# Side-chain swaps in a nanobody against a Kitasatospora repeat protein

The target, a TIGR01451-family repeat protein from Kitasatospora (possibly one domain of it): MRRRLGPLSRAGTCAAICALATGTTLLGSGPALGEPAPAGHRAAAAAEVHSDLRVIEAEIDPVQPGGTTTLRAVISNDGPGETDAGFAVTVRLPEGATAVGPFFPDNCHPDTEADDLLCHFDTGLPVLRSASVEVPVRVEAGLHPGDQLEDGLVTVYDPDQPEITHSRPFAIDIV

The starting nanobody, which is the binder: QVQLQESGGGLVQAGGSLRLSCAASGNSFGFYPIGWYRQAPGKEREFVAAIIRPTVIKYADSVKGRFTISRDNAKNTVYLQMNSLKPEDTAVYYCASNLREYWGQGTQVTVSS

Predicted complex (target, then binder):
Amino acid sequence: MRRRLGPLSRAGTCAAICALATGTTLLGSGPALGEPAPAGHRAAAAAEVHSDLRVIEAEIDPVQPGGTTTLRAVISNDGPGETDAGFAVTVRLPEGATAVGPFFPDNCHPDTEADDLLCHFDTGLPVLRSASVEVPVRVEAGLHPGDQLEDGLVTVYDPDQPEITHSRPFAIDIV
Amino acid sequence: QVQLQESGGGLVQAGGSLRLSCAASGNSFGFYPIGWYRQAPGKEREFVAAIIRPTVIKYADSVKGRFTISRDNAKNTVYLQMNSLKPEDTAVYYCASNLREYWGQGTQVTVSS
Repeated sequence: MRRRLGPLSRAGTCAAICALATGTTLLGSGPALGEPAPAGHRAAAAAEVHSDLRVIEAEIDPVQPGGTTTLRAVISNDGPGETDAGFAVTVRLPEGATAVGPFFPDNCHPDTEADDLLCHFDTGLPVLRSASVEVPVRVEAGLHPGDQLEDGLVTVYDPDQPEITHSRPFAIDIV
Repeated sequence: QVQLQESGGGLVQAGGSLRLSCAASGNSFGFYPIGWYRQAPGKEREFVAAIIRPTVIKYADSVKGRFTISRDNAKNTVYLQMNSLKPEDTAVYYCASNLREYWGQGTQVTVSS
């Protein structure tokens, strides 16, 4: 298992304690003076307390040719940090399957450039909690029982730390 | 299972260019987010660049403007174009995916002054 890359050590001590003062200092807001963050490295930010978003489930029931079924994916945050802002989940369907809505969450939209469905969650995911994505799918009528539509993929990422991502593949069995 | 294979490393003079390739095999891998990392002797492995989606790309500050990451889904390959190379870019370069659970074997890049 690979370790996260970012340095986890924080410089200094205080930032977190001065939650909102942050600038903590009653002084100006910019990174001026009182807060010469180690600008060359990383700002002291939630980014150093890493969330660990994972796709822990990507399930879809078998379906008849031309039928409809629903992909259900579950995202968890294994921590140790929680997401403060939202996160994104993408669903790439196998060839031969099309998303037909309604989607959960409501903020899911096809992205033709990426050839997937992009879903946004506007709030963070606490440690050891989960979020669900539900995508109704129709498969082509010309398929045959025993076919398997391969190469579906569910990916979760934090737009603010996109280098930390997790994906889980799925396939659709035709019955 | 996803397998990654880096290539394209070598020796180059400062100011030169190299293009690294990360070829992937396995189901759906051409669609996985991919990142490049590097490790110089005696240093910790550091992030270089990642491509998550066609429009979601991130670079380390030290390489912005000099390196470009791109993806060819038809070939299941991610590229790192490295221009204006400096001796400080000397390292073993790795590609990785899936919370860095899948790594390639690495390719050596050496930039001579």

The site spans several target strands and their neighboring loops. The binder's CDR1 lies against target R92, L153 and T155. CDR2 reaches from the acidic patch at target D111 and D116 across Y157 to the P162–T165 loop, and CDR3 runs along target I164–S167. Numbering is sequential along each chain and follows no antibody scheme.

All structures and binding effects here are computed predictions; none is measured. Every swap is in the binder, and each mutant is built on and compared with the best design so far, initially the starting nanobody.

1. What do I52L, R53I and R100N do together? Binder I52 packs against target Y157, P162 and T165. Binder R53 touches target T90, L118 and Y157 and forms salt bridges with D111 and D116, while R100 has no stable partner. Prediction: the trio is deleterious. The binder shifts, L52 keeps the same neighbors, and N100 grazes target E163 and I164. I53 puts a hydrocarbon beside the aspartates, and the lost salt bridges are a likely cost that new contacts elsewhere do not repay.

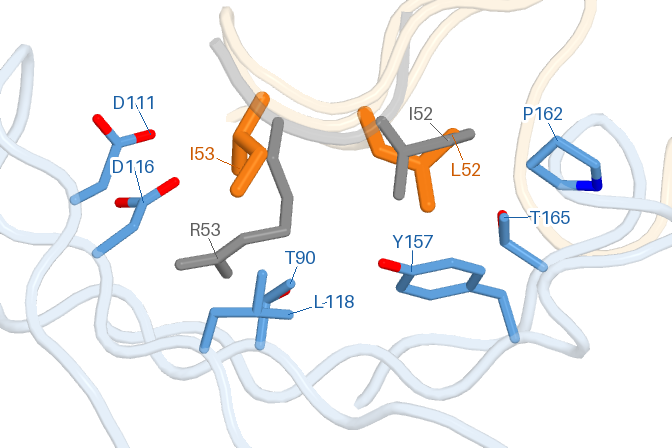
R53I and I52L near target D111, D116 and Y157, with the old binder overlaid on the new pose, old side chains gray, new ones orange and target residues blue. In every panel, a dashed line is a polar contact in that particular model; the discussion ignores those that don't recur across predictions.

2. How does N98D fare alone? Binder N98 hydrogen-bonds to the backbone of target S167. Prediction: this swap is strongly deleterious. The pose moves, and D98 bonds to the serine's side chain instead. Aspartate lacks asparagine's donor group and is costlier to shield from water, which may matter in these surroundings.

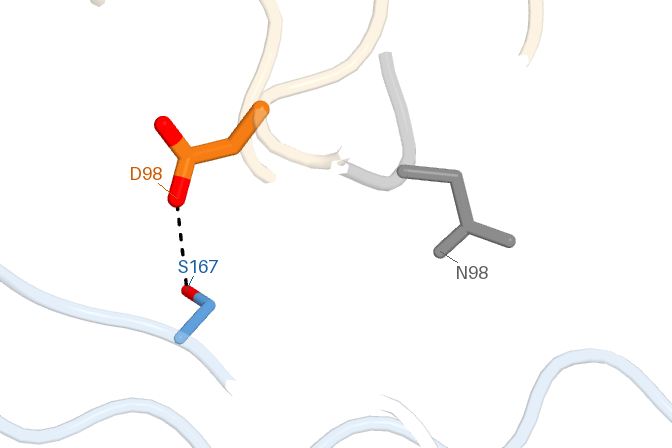
N98D beside target S167, with the old binder overlaid on the new pose.

3. What about F31I, L99H and R100K? Binder F31 rests on target R92, and R100 has no lasting contact. Binder L99 lies along target I164, T165 and H166, with a backbone-to-backbone hydrogen bond to T165. Prediction: the set is neutral and is not kept. I31 touches target R92 and L153, H99 retains leucine's contacts and adds a hydrogen bond to target D52, and K100 stays free. Extra contacts evidently need not bring a net gain.

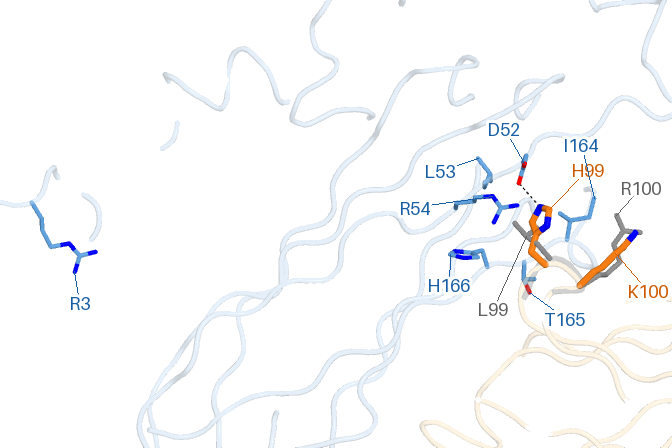
L99H and R100K with target D52, I164, T165 and H166.

4. What happens with F31Y, P54G and R100G? Binder F31 leans on target R92, P54 sits against target E113 and A114, and R100 holds nothing steadily. Prediction: together they are highly deleterious. In a shifted pose, Y31 adds a hydrogen bond to target R92, but neither glycine makes a steady contact. Removing the proline may cost both packing and loop rigidity, though it is not tested alone.

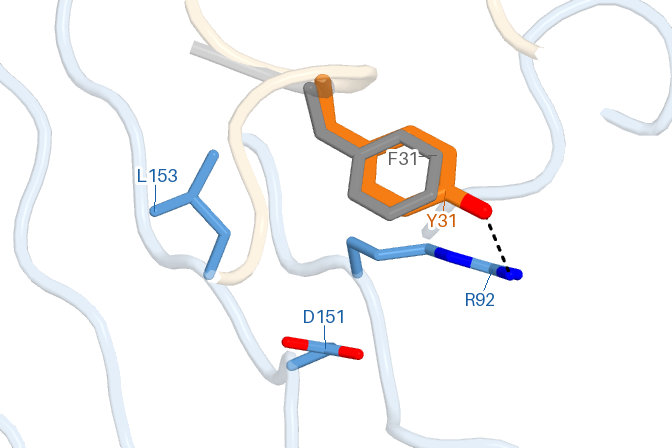
F31Y among target R92, D151 and L153.

5. Does I52V alone make a difference? Binder I52 sits against target Y157, P162 and T165. Prediction: the swap is beneficial, and this mutant becomes the best design so far. V52 touches the same residues in an adjusted pose. Valine is still hydrophobic and β-branched but one carbon smaller, so it may let CDR2 settle more comfortably.

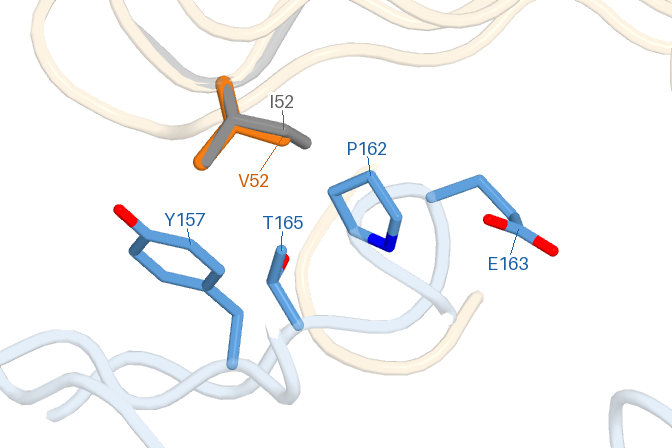
I52V with target Y157, P162, E163 and T165.

6. With V52 in place, what do F31Y, V56I and N98D bring? Binder F31 contacts target R92, V56 contacts target Y157 and P162, and N98 touches target S167 and bonds to its backbone. Prediction: the effect is deleterious. Y31 and I56 keep their partners, and D98 hydrogen-bonds to target T165 and S167. As the binder moves, however, its L99 loses the backbone bond to target T165 and its contact with target R54, and its K58 leaves target P162. Those losses may outweigh the new bonds.

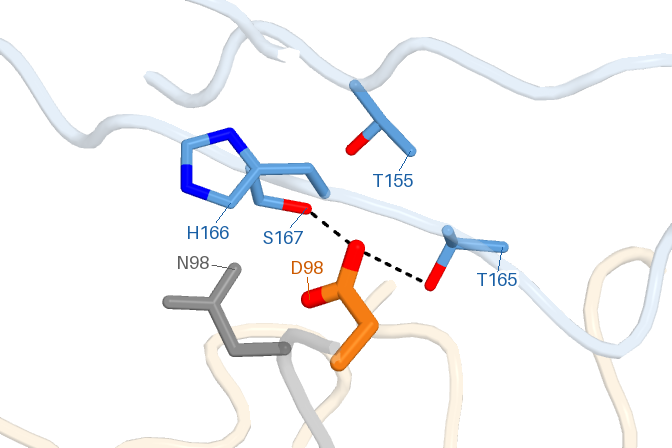
N98D with target T155, T165, H166 and S167.

7. What if G30R accompanies F31Y and N98D? Binder G30 has no regular partner, F31 lies on target R92, and N98 bonds to the backbone of target S167. Prediction: this combination is neutral, so the I52V design stays. The pose changes, with R30 unengaged and Y31 hydrogen-bonded to target R92. D98 touches target H166 and bonds to both the backbone and side chain of S167. Keeping that backbone bond may help the design accommodate aspartate.

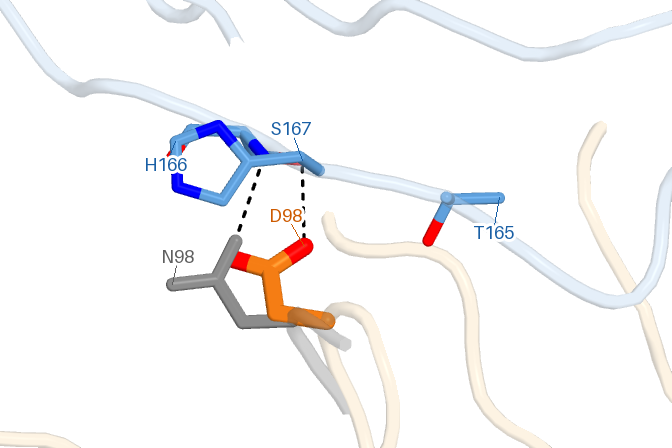
N98D alongside target T165, H166 and S167.

8. How do G30R, N98D and L99S combine? Binder G30 is free, N98 holds the backbone of target S167, and L99 packs against target R54, T165 and H166 while bonding to the T165 backbone. Prediction: the combination is beneficial, and all three swaps are carried forward. In the new pose, D98 hydrogen-bonds to target T165 and to the side chain and backbone of S167, and touches H166. S99 only brushes target T165, and R30 comes near the like-charged target R92. A smaller neighbor may give D98 room to bond well, but no swap can take sole credit.

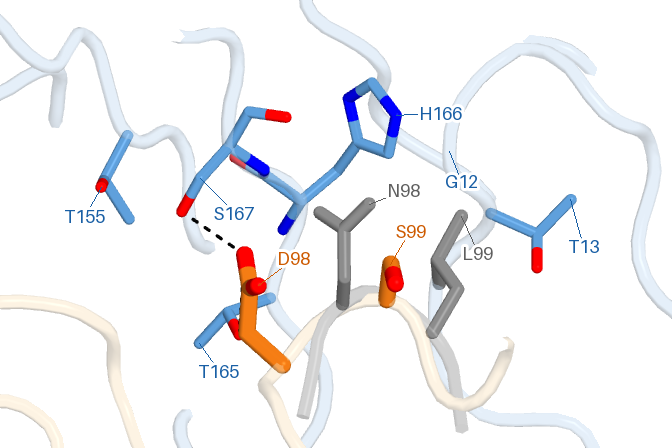
L99S and N98D near target T165, H166 and S167, with the old binder overlaid on the new pose.

9. What comes of K58R, S99T and R100M? Binder K58 packs against target P162 and E163 and forms a salt bridge with the latter. Binder S99 and R100 just graze target T165 and I164, respectively. Prediction: a deleterious result. R58 keeps the packing but not the salt bridge, T99 meets target S167, and M100 is unengaged. The shift also pulls binder Y32 off target S167 and binder P33 off target T155. Preserving the charge at 58 apparently does not guarantee the pairing.

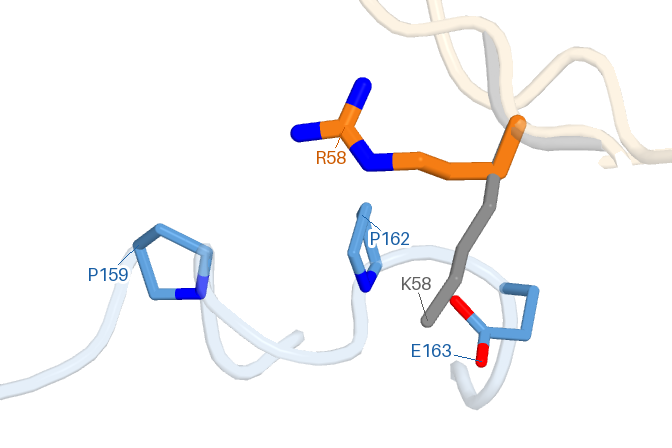
K58R near target P162 and E163, with the old binder overlaid on the new pose.

10. What is the effect of P33H, D98N and E101S? Binder P33 sits on target T155 and T165, D98 bonds to target T165 and S167, and E101 has no steady partner in this design. Prediction: severely deleterious. The mutant has no reliable placement on the target, so its contacts cannot be read. Histidine may crowd the threonines, or asparagine may disturb the bonds made by D98.

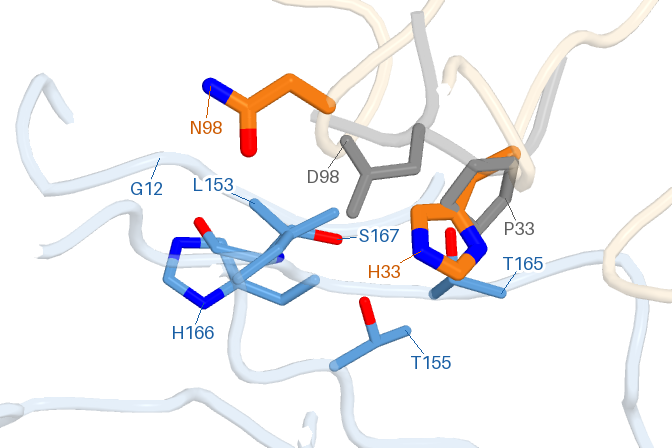
D98N and P33H near target T155, T165 and S167, with the mutant overlaid on the earlier pose.

11. Where do R53Y, D98S and S99E lead? Binder R53 pairs with target D111 and D116, D98 bonds to target T165 and S167, and S99 lightly touches T165. Prediction: these swaps are strongly deleterious, leaving the binding position uncertain. Tyrosine cannot supply arginine's charge, and serine has less reach than aspartate, so CDR2 and CDR3 may both lose their hold.

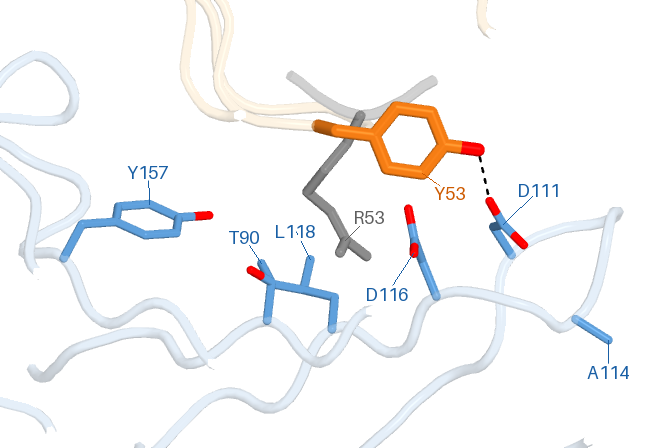
R53Y with target D111, D116, L118 and Y157.

12. What about F31Y, I34M and R100G? Binder F31 packs against target R92, I34 makes no stable target contact, and R100 skims target I164. Prediction: the mutant is beneficial and takes over as the best design so far, with all three swaps. The pose shifts, Y31 stays on target R92, and neither M34 nor G100 engages the target. These contacts do not explain the gain. F31Y and R100G also appeared in mutant 4, which adds to the suspicion that P54G did the damage there.

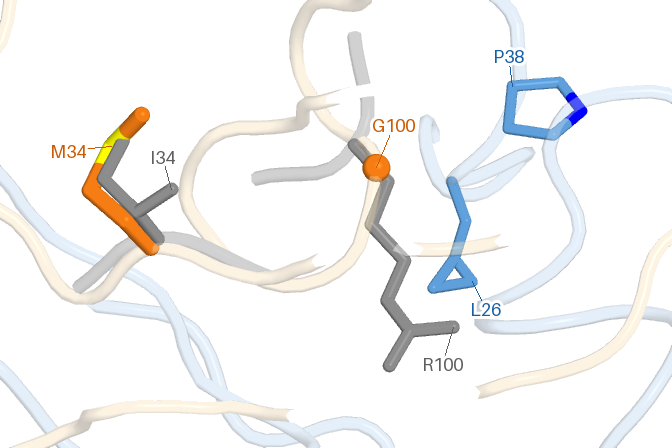
R100G and I34M with target L26 and P38, the old binder overlaid on the new pose.

13. How does the design respond to P54N, D98N and E101S? Binder P54 rests on target E113 and A114, D98 bonds to target T165 and S167, and E101 now forms a salt bridge with target R54. Prediction: the response is sharply deleterious, with no trustworthy pose. The swaps remove a rigid proline and both acidic side chains of CDR3, and any of these losses could contribute.

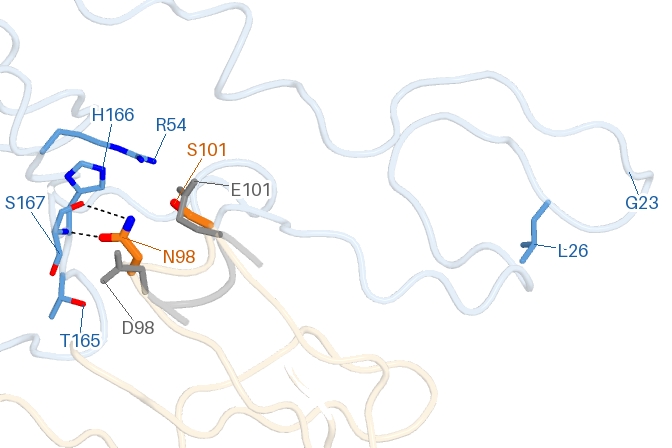
D98N and E101S with target R54, T165, H166 and S167.

14. What do V52S, T55I and G100A change? Binder V52 nestles against target Y157, P162 and T165, T55 just reaches target E113, and G100 is free. Prediction: the change is highly deleterious, and no dependable binding mode emerges. A polar serine probably suits the aromatic ring and proline less well than valine does, although the other swaps may share the blame.

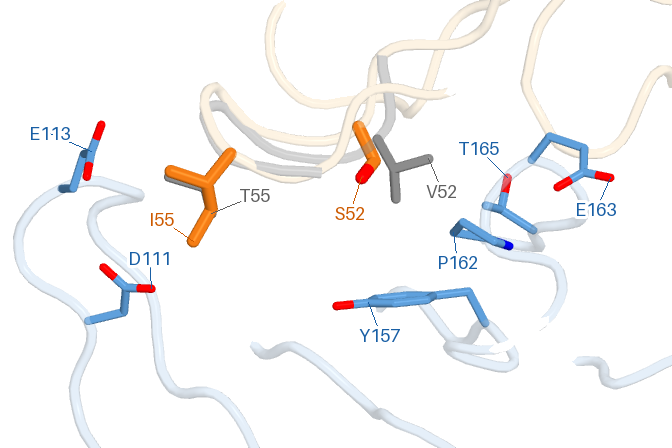
V52S and T55I near target E113, Y157, P162 and T165, with the mutant overlaid on the earlier pose.

15. What does A50R do by itself? Binder A50 packs against target E163. Prediction: arginine here is strongly deleterious. The binder is displaced, and R50 touches target E163 and hydrogen-bonds to its backbone without forming a salt bridge. The long side chain probably needs more room than this spot offers.

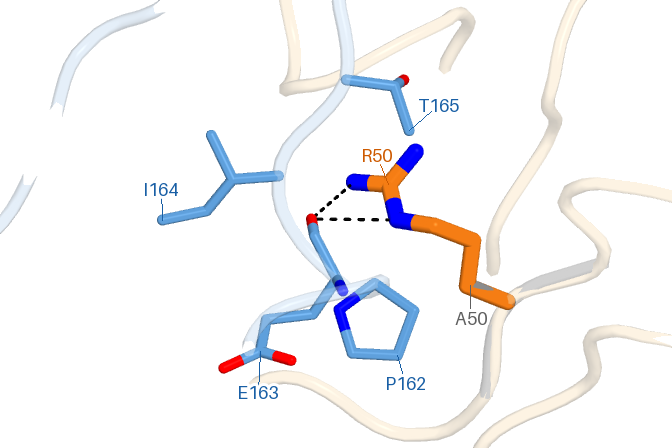
A50R by target P162–T165, with the old binder overlaid on the new pose.

16. And Y31E alone? Binder Y31 lies against target R92. Prediction: glutamate is deleterious. E31 still touches the arginine but forms no salt bridge, and the altered pose breaks the one between binder E101 and target R54. Target R92 seems better served by a broad packing surface than by an opposite charge.

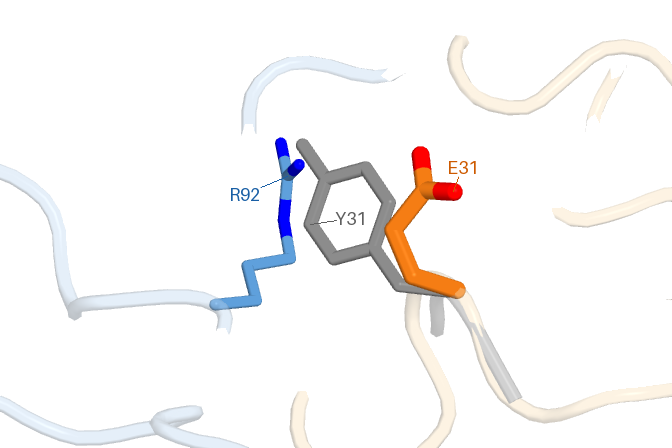
Y31E beside target R92, with the old binder overlaid on the new pose.

17. What follows from Y32L, P54L and K58Y? Binder Y32 packs against target L153 and S167, P54 against target E113 and A114, and K58 against target P162 and E163, with a salt bridge to E163. Prediction: the outcome is strongly deleterious. L32 hardly reaches its partners, L54 keeps only target A114, and Y58 packs without the salt bridge. The binder slides toward new contacts at target E113 and A114, while its P33, A50 and V52 lose target T155, E163 and Y157, respectively. The damage is probably spread across the interface.

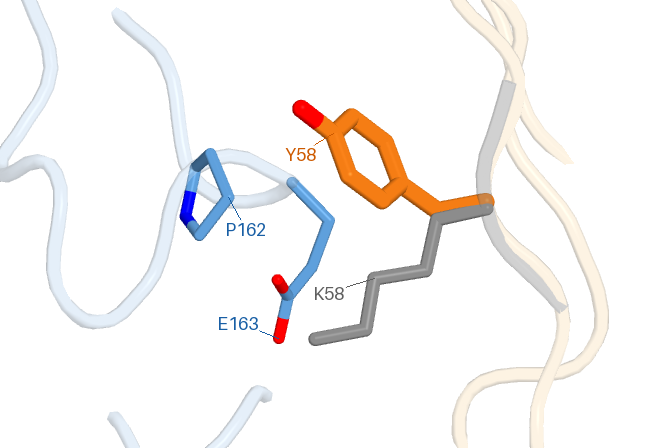
K58Y near target P162 and E163, with the old binder overlaid on the new pose.

The best design overall is mutant 12, carrying G30R, F31Y, I34M, I52V, N98D, L99S and R100G. It is predicted to bind far better than the starting nanobody, with a confidently modelled interface.

Its sequence: QVQLQESGGGLVQAGGSLRLSCAASGNSFRYYPMGWYRQAPGKEREFVAAIVRPTVIKYADSVKGRFTISRDNAKNTVYLQMNSLKPEDTAVYYCASDSGEYWGQGTQVTVSS

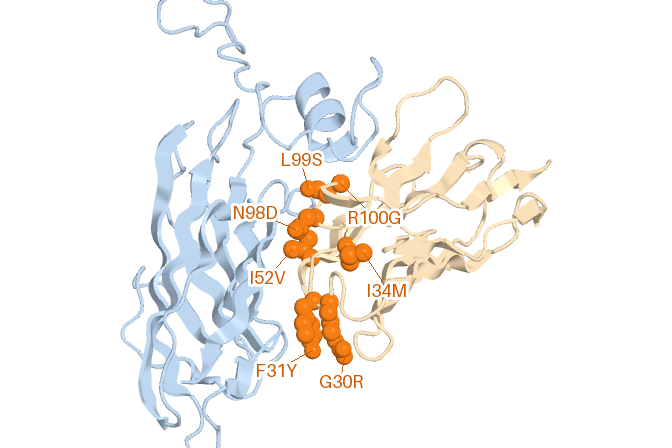
The whole final complex, with the target pale blue, the binder pale orange and side chains that differ from the start as orange spheres.

So what does this target want from a binder? In CDR2, the predictions favor compact nonpolar side chains flanked by positive charges. Binder V52 fits against target Y157, P162 and T165, and the small A50 joins framework F47 against target E163. Binder R53 pairs with target D111 and D116, K58 pairs with target E163, and P54 rests on target E113 and A114.

In CDR1, they favor rings: binder Y31 on target R92, Y32 on target L153 and S167, and P33 on target T155 and T165. In CDR3, they favor polar contacts, with binder D98 bonding to target T165 and S167, S99 to the T165 backbone, and E101 pairing with target R54. D98 depends on its context, as it is deleterious alone in the starting design and part of a gain only alongside R30, V52 and S99. Binder positions 30, 34 and 100 make no steady contact in the final model.

The predictions argue most directly against arginine at binder 50 and glutamate at 31, even though each faces an opposite charge. They also disfavor serine at 52 and replacing Y32, P33, R53, P54, K58, E101 or an established D98, but that evidence comes only from mutants with several swaps.